The binder covered a largely helical surface of a DUF3310 domain-containing protein, where aliphatic side chains and tryptophans formed a hydrophobic patch bordered by charged residues and exposed backbone.

Target sequence: MAKTRVSSPPSVAAQPTDVVNHPTHYTAGGIECIDAIAAATTGLEGIEAACTANAIKYLWRWKRKNGPEDLRKARWYINHMLGDN

Starting minibinder, 82 residues: SDEDDADDDDDEAEAEAAALLAAGGPFDPKIYVKLIMKLIKLLKKFLLKRPKGPKRKKLKKKIQNVLDLIEKMAMAAIKASS

Backbone model:
Amino acid sequence: MAKTRVSSPPSVAAQPTDVVNHPTHYTAGGIECIDAIAAATTGLEGIEAACTANAIKYLWRWKRKNGPEDLRKARWYINHMLGDN
Amino acid sequence: SDEDDADDDDDEAEAEAAALLAAGGPFDPKIYVKLIMKLIKLLKKFLLKRPKGPKRKKLKKKIQNVLDLIEKMAMAAIKASS
Repeated sequence: MAKTRVSSPPSVAAQPTDVVNHPTHYTAGGIECIDAIAAATTGLEGIEAACTANAIKYLWRWKRKNGPEDLRKARWYINHMLGDN
Repeated sequence: SDEDDADDDDDEAEAEAAALLAAGGPFDPKIYVKLIMKLIKLLKKFLLKRPKGPKRKKLKKKIQNVLDLIEKMAMAAIKASS
């Protein structure tokens, strides 16, 4: 298997690998990031769905990655959807 | 009171976040998630209902306010965990 394909990428795959077992950053408040993305994108298509998913991803992962930078990226995608860029 | 204009426009999540920040309290993931869920609800309303005129302006401001609180909570947590 040359690539990881499950749940899109393995840092978060379904198998009992230690890296994919629901990291704390992804389950804030008892809700997983993927579930928030699904709720947010229901009924959206194309660019709006992609921008929404990216914004939520950055708001969920900031503690694990580049905190302030992720927050700025989230705002950029939201402003883009609002037409404020 | 119109259901379209004032249906669930309460400020509970915003008020909780503002109070936590003002008190200098520790990061609360429940409040953070409430803000994100509120943001999602407002964004979907904006993108799917496509309001115009004053309703559009009010909705954009509310979205920005919720996002501001989300960022303030996250930044406070980053500073506290350094």

The binder's second helix lay across target I31, A40, I56 and W60 and reached the target loop around T42. Its third helix ran from target D84 and L82, past R75, to W62 and P68. All structures and outcomes here were computed, not measured, with each effect judged by comparing predicted interfaces. Every candidate was made from the baseline, meaning the best design up to that point.

The first candidate combined V33M and D68N. Binder V33 had rested against target A28, I31 and W60, and D68 had formed a salt bridge with target R75. Predicted binding was about the same, and neither edit was kept. M33 added target G29 to the valine's contacts, binder M37 lost target I31, and N68 hydrogen-bonded to target R75. The small gains and losses may have cancelled.

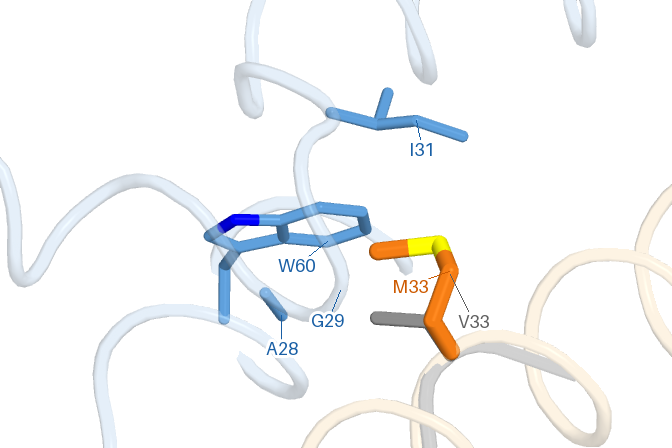
V33M beside target A28, G29, I31 and W60, with the old side chain in gray, the new one in orange and target residues in blue. In every panel, a dashed line is a polar contact in that particular model; a bond that most other predictions lack is treated as absent in the text.

E71I replaced the binder's other salt bridge partner for target R75, on the third helix. The result was an equivalent predicted binder, so the baseline stood. The isoleucine lay against target L71 and R75, while binder Q64 lost its hydrogen bond to target N79. Nonpolar contact apparently made up for the polar interactions given up.

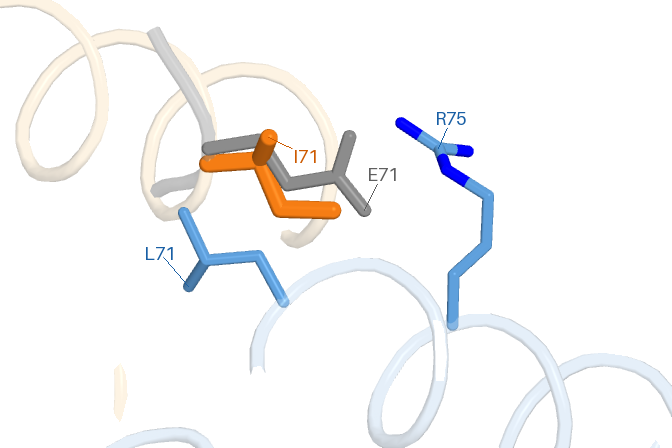
E71I with target L71 and R75.

I36M, I40R, K44R and L47F came together on the second helix. I36 had touched target W60, I40 target A36, A40 and I56, and L47 target L44, E48 and M81. K44 had leaned on target A40 and hydrogen-bonded to the backbone of A39 and T42. This candidate was a poorer predicted binder and was dropped. M36 reached target I56, L59 and W60, and F47 kept the leucine's partners, but R44 lacked the bond to target A39. R40 touched only target A39 and A40, and binder L43 came away from target I78 and M81. A charge at hydrophobic position 40 was a plausible cause, though it was not isolated.

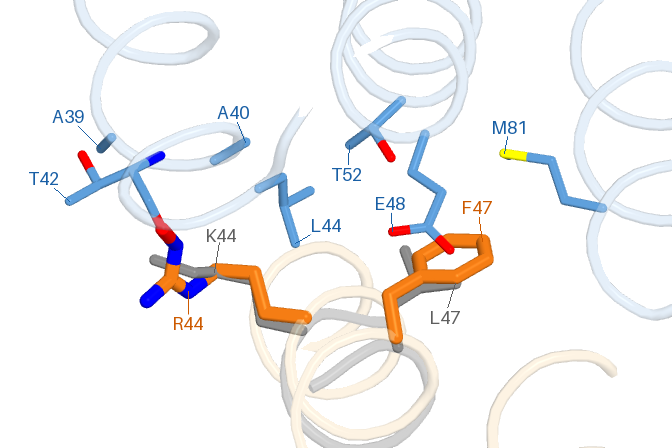
K44R and L47F among target A39, A40, T42, L44, E48, T52 and M81.

K52S altered a binder loop residue that had no lasting contact with the target. The prediction hardly moved, and the baseline was retained. Serine did not engage the target either, which probably explained the indifference.

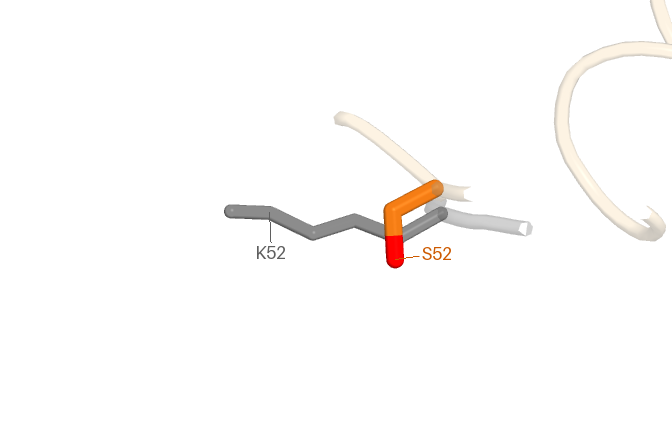
K52S, with no target residue near enough to be drawn.

Next came I36H, D68Q, E71S and A74I. Binder I36 had met target W60, D68 and E71 had both paired with target R75, and A74 had sat against target W62 and L71. A far poorer predicted binder resulted, and it was discarded. It could not be placed reliably on the target, so its new contacts were unknown. A polar ring at 36, crowding at 74 or the removal of both acids could each have contributed.

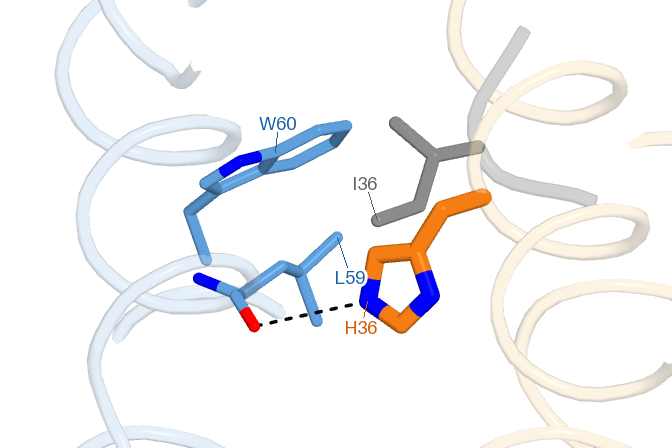
I36H with target L59 and W60.

D68N was then made alone, changing the aspartate that paired with target R75. It was neither a better nor a poorer predicted binder and was not adopted. The asparagine hydrogen-bonded to that arginine, and binder M37 again lost target I31. The charge at 68 seemed dispensable.

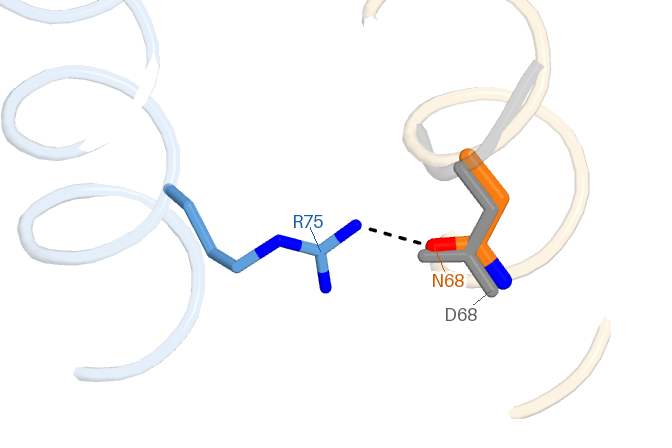
D68N with target R75.

V33H, K60E, L67Q and I78K spanned both contacting helices. V33 had touched target A28, I31 and W60, while K60 had met target L82, bonded to its backbone and paired with D84. Binder L67 had lain on target R75 and I78, and the binder's own I78 on target W62, G67 and P68. The set made a poorer predicted binder and was left behind. H33 lost target A28, E60 kept only its packing against target L82, and K78 reached only target P68, although Q67 retained its neighbours. Binder Q64 and M75 also lost contacts. Repulsion between E60 and target D84, or the thinner hydrophobic cover, may have been responsible.

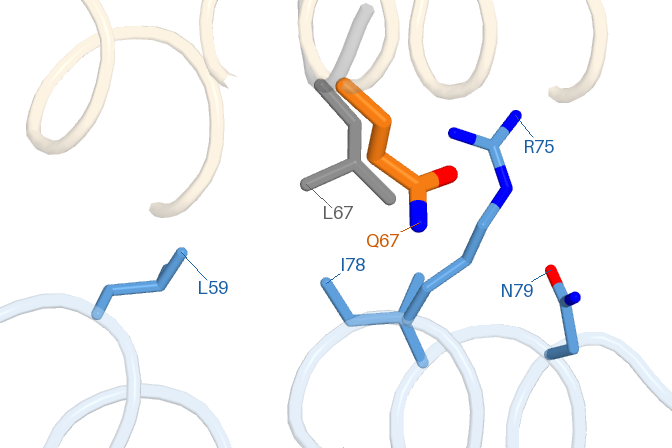
L67Q among target L59, R75, I78 and N79.

I63W and Q64N changed adjacent binder residues that both touched target L82, with Q64 also hydrogen-bonding to target R75 and N79. The baseline stayed, as this was a poorer predicted binder. W63 met target I78 as well as L82, but N64 held only the bond to target R75. Either the shorter reach at 64 or the bulk at 63 could have accounted for the decline.

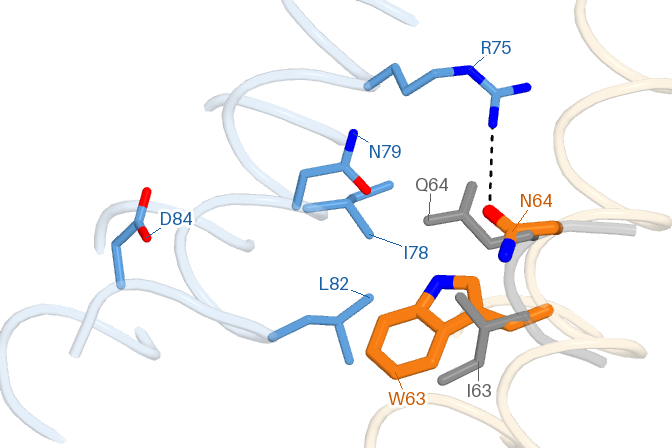
Q64N and I63W with target R75, I78, N79, L82 and D84.

D68Q put a longer, neutral side chain in place of the aspartate paired with target R75. Predicted binding stayed level, and the edit was set aside. Glutamine only grazed the arginine, suggesting that even a hydrogen bond from this position mattered little.

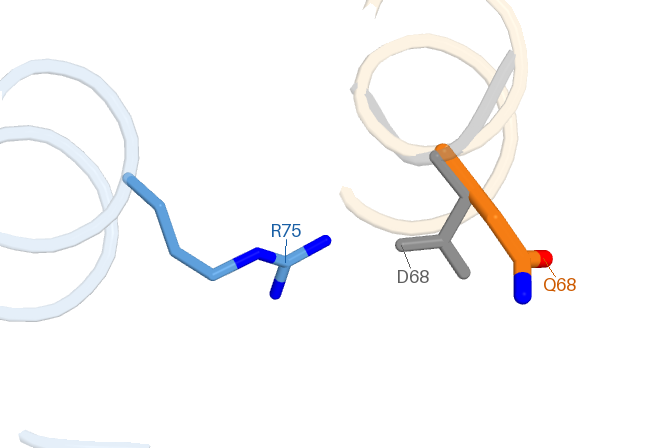
D68Q with target R75.

Another candidate carried L39F, L47A, R50F and A77G. L39 had touched target I78, L47 target L44, E48 and M81, and A77 target W62, while loop residue R50 had just brushed target E48. It proved a poorer predicted binder and went no further. F39 added target L59, but A47 scarcely reached the leucine's partners, and neither F50 nor G77 held a contact. Shrinking 47 and 77 probably cost packing, and glycine may also have loosened the helix, though the effects were not separated.

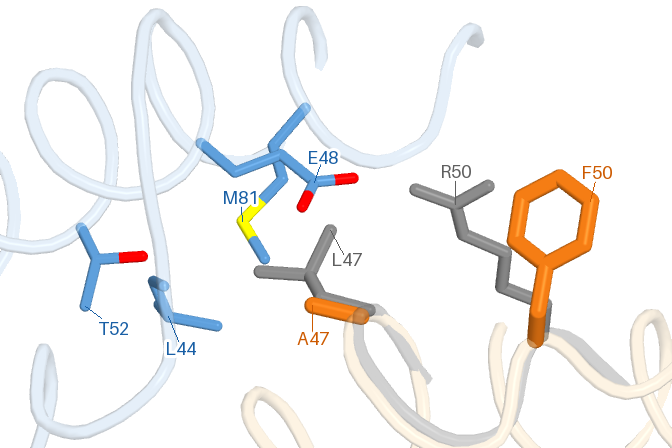
L47A and R50F with target L44, E48, T52 and M81.

K44R was paired with D68N. Binder K44 had rested on target A40 and bonded to the backbone of A39 and T42, and D68 had formed its salt bridge with target R75. The pair gave a better predicted binder, which became the baseline. R44 kept the lysine's contacts and added a hydrogen bond to the backbone of target A40, while N68 bonded to target R75. Since D68N alone had been neutral, the gain likely came from arginine, whose broad guanidinium group suits the free carbonyls at a helix end. Its earlier appearance alongside I40R suggested that other edits could override the benefit.

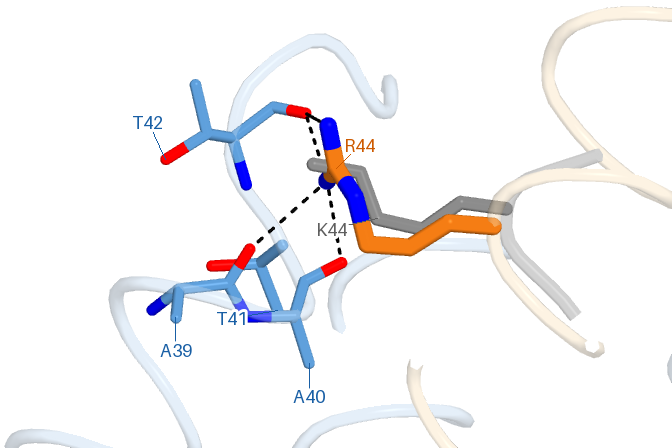
K44R with target A39, A40, T41 and T42.

On this baseline, E71Y removed the remaining salt bridge to target R75. The candidate was a comparable predicted binder and was not taken forward. Tyrosine lay against target L71 and R75, and binder Q64 lost its hydrogen bond to that arginine. As with isoleucine, packing seemed able to substitute for charge at 71.

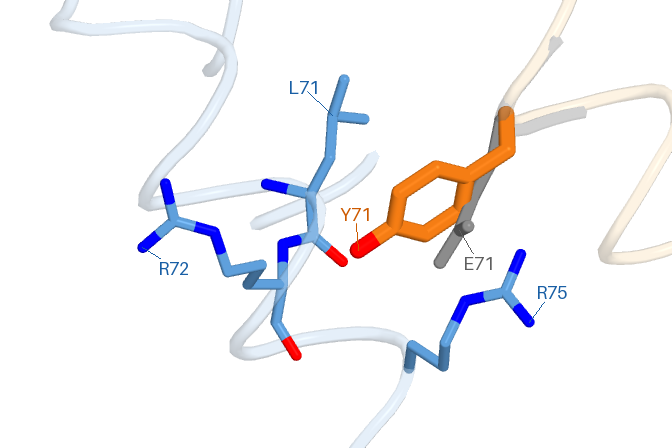
E71Y with target L71, R72 and R75.

D9S, V33M, Q64K and E71I followed. D9, on the first helix, had made no stable contact, and V33 in this baseline had touched target A28 and I31. Q64 had met target L82 and bonded to R75 and N79, and E71 had paired with target R75. Together they produced a better predicted binder, and all were carried forward. K64 stayed on target L82 and traded the hydrogen bonds for a salt bridge with target D84. M33 touched target A28 and W60, I71 lay on target R75, S9 remained unengaged, and binder M37 lost target I31. The new salt bridge was a reasonable explanation, given the earlier neutral results with V33M and E71I, but Q64K was never made alone.

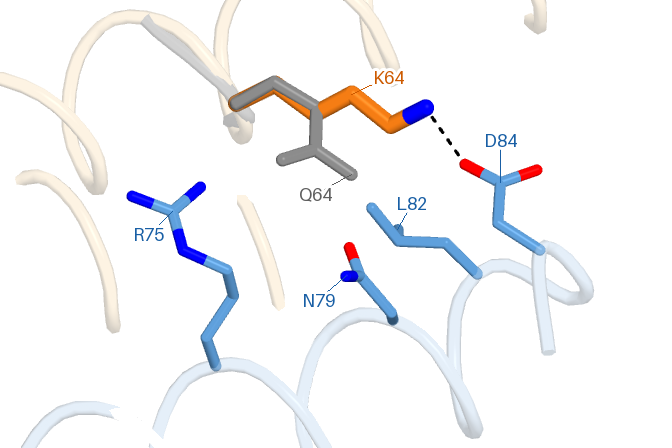
Q64K with target R75, N79, L82 and D84.

I36M exchanged a binder isoleucine that by then touched target L59 and W60. This candidate took over as baseline, being a better predicted binder. Methionine had the same partners, and binder M37 regained target I31. The contacts explained little, but a flexible, unbranched chain may have fitted more closely against the tryptophan.

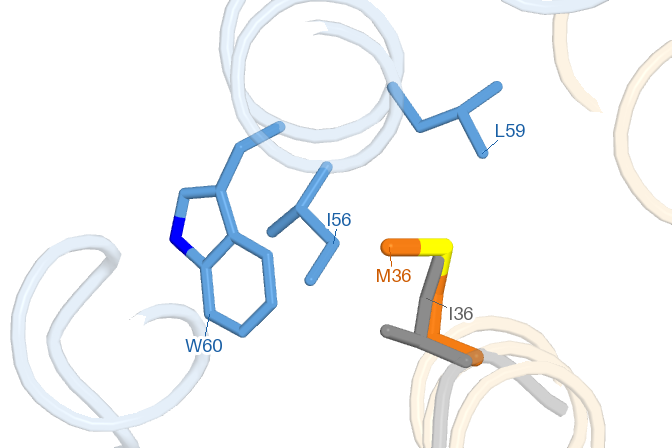
I36M with target I56, L59 and W60.

K34R and M36I changed a binder lysine with no persistent target contact and the methionine lying on target L59 and W60. The outcome was a poorer predicted binder, so K34 and M36 remained. R34 made no lasting contact, and I36 touched only target W60. The reversal at 36 was the likelier cause, in agreement with the preceding candidate.

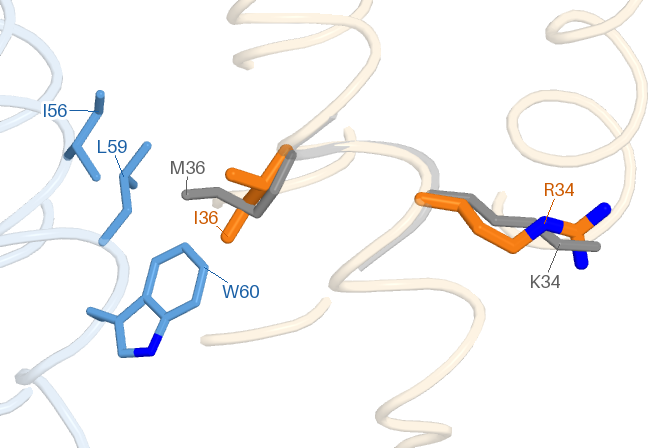
M36I and K34R with target I56, L59 and W60.

D10N neutralized a first-helix aspartate that had not engaged the target. It left predicted binding essentially unchanged and was not kept. The asparagine also stayed out of the interface, so it presumably had little to influence.

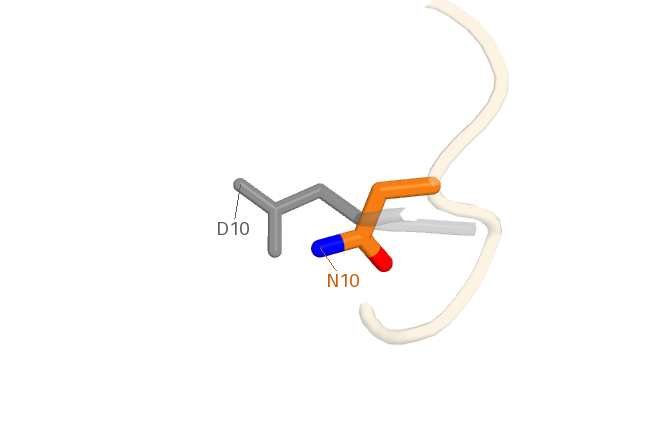
D10N, with no target residue close enough to show.

F27V, I40K, L43M and I63V were made together. Binder loop residue F27 had touched target W62, I40 target A40 and I56, L43 target I78 and M81, and I63 target L82. This was a far poorer predicted binder, and the baseline held. V27 no longer reached the tryptophan and K40 lost target I56, whereas M43 and V63 kept their partners. A charge at 40 was again a suspect, but the missing aromatic ring at 27 could have mattered as much.

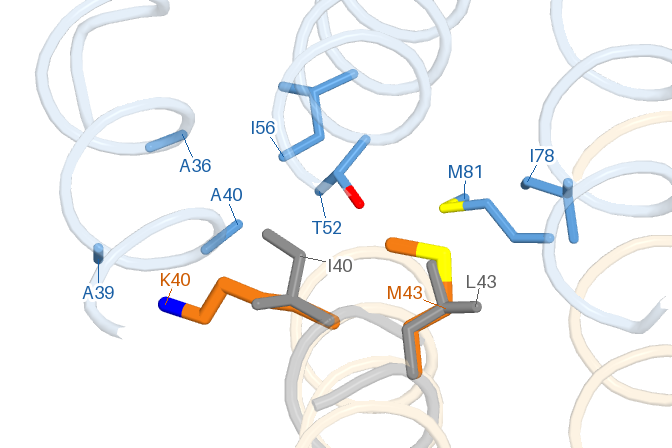
I40K and L43M among target A36, A39, A40, T52, I56, I78 and M81.

The best design overall was the baseline established by I36M alone. It differed from the start by D9S, V33M, I36M, K44R, Q64K, D68N and E71I, and was a far better predicted binder than the starting design.

Final sequence: SDEDDADDSDDEAEAEAAALLAAGGPFDPKIYMKLMMKLIKLLRKFLLKRPKGPKRKKLKKKIKNVLNLIIKMAMAAIKASS

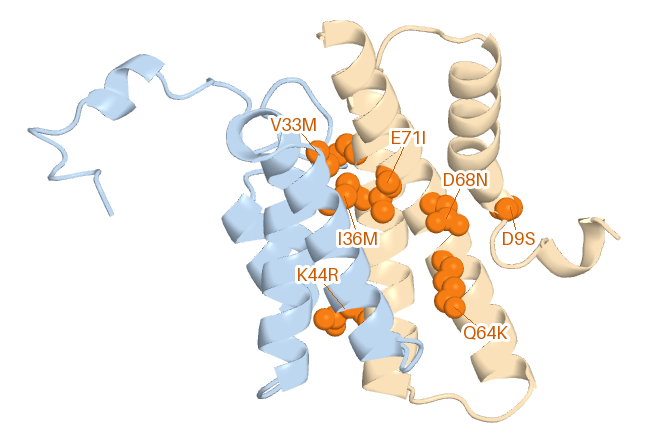
The whole final complex, with the target in pale blue, the binder in pale orange and side chains that differ from the start as orange spheres.

Against this target, the predictions favored a continuous hydrophobic face. Methionine was preferred to isoleucine at binder 36, over target L59 and W60. Binder I40 covered target A40 and I56, while binder L39, L43, F46, L47, I63 and L67 covered the region around target I78, M81 and L82. Target W62 was surrounded by the binder's aromatic F27 and Y32, small A74 and A77, and aliphatic I78, with Y32 also supplying hydrogen bonds. Support for these unchanged residues came only from modelled contacts and grouped edits.

At the rim, the predictions favored long, basic side chains: arginine at binder 44 for the target backbone at A39, A40 and T42, and lysines at 60 and 64 for target D84. The acids facing target R75 were replaceable, by an amide at 68 and by isoleucine or tyrosine at 71, and edits at 10 and 52, outside the interface, made little difference. The changes to avoid, each seen only in combination, were a charge at binder 40, an acid at 60, polar residues at 36, 67 or 78, smaller side chains at 27, 47, 64 or 77, and extra bulk at 63 or 74.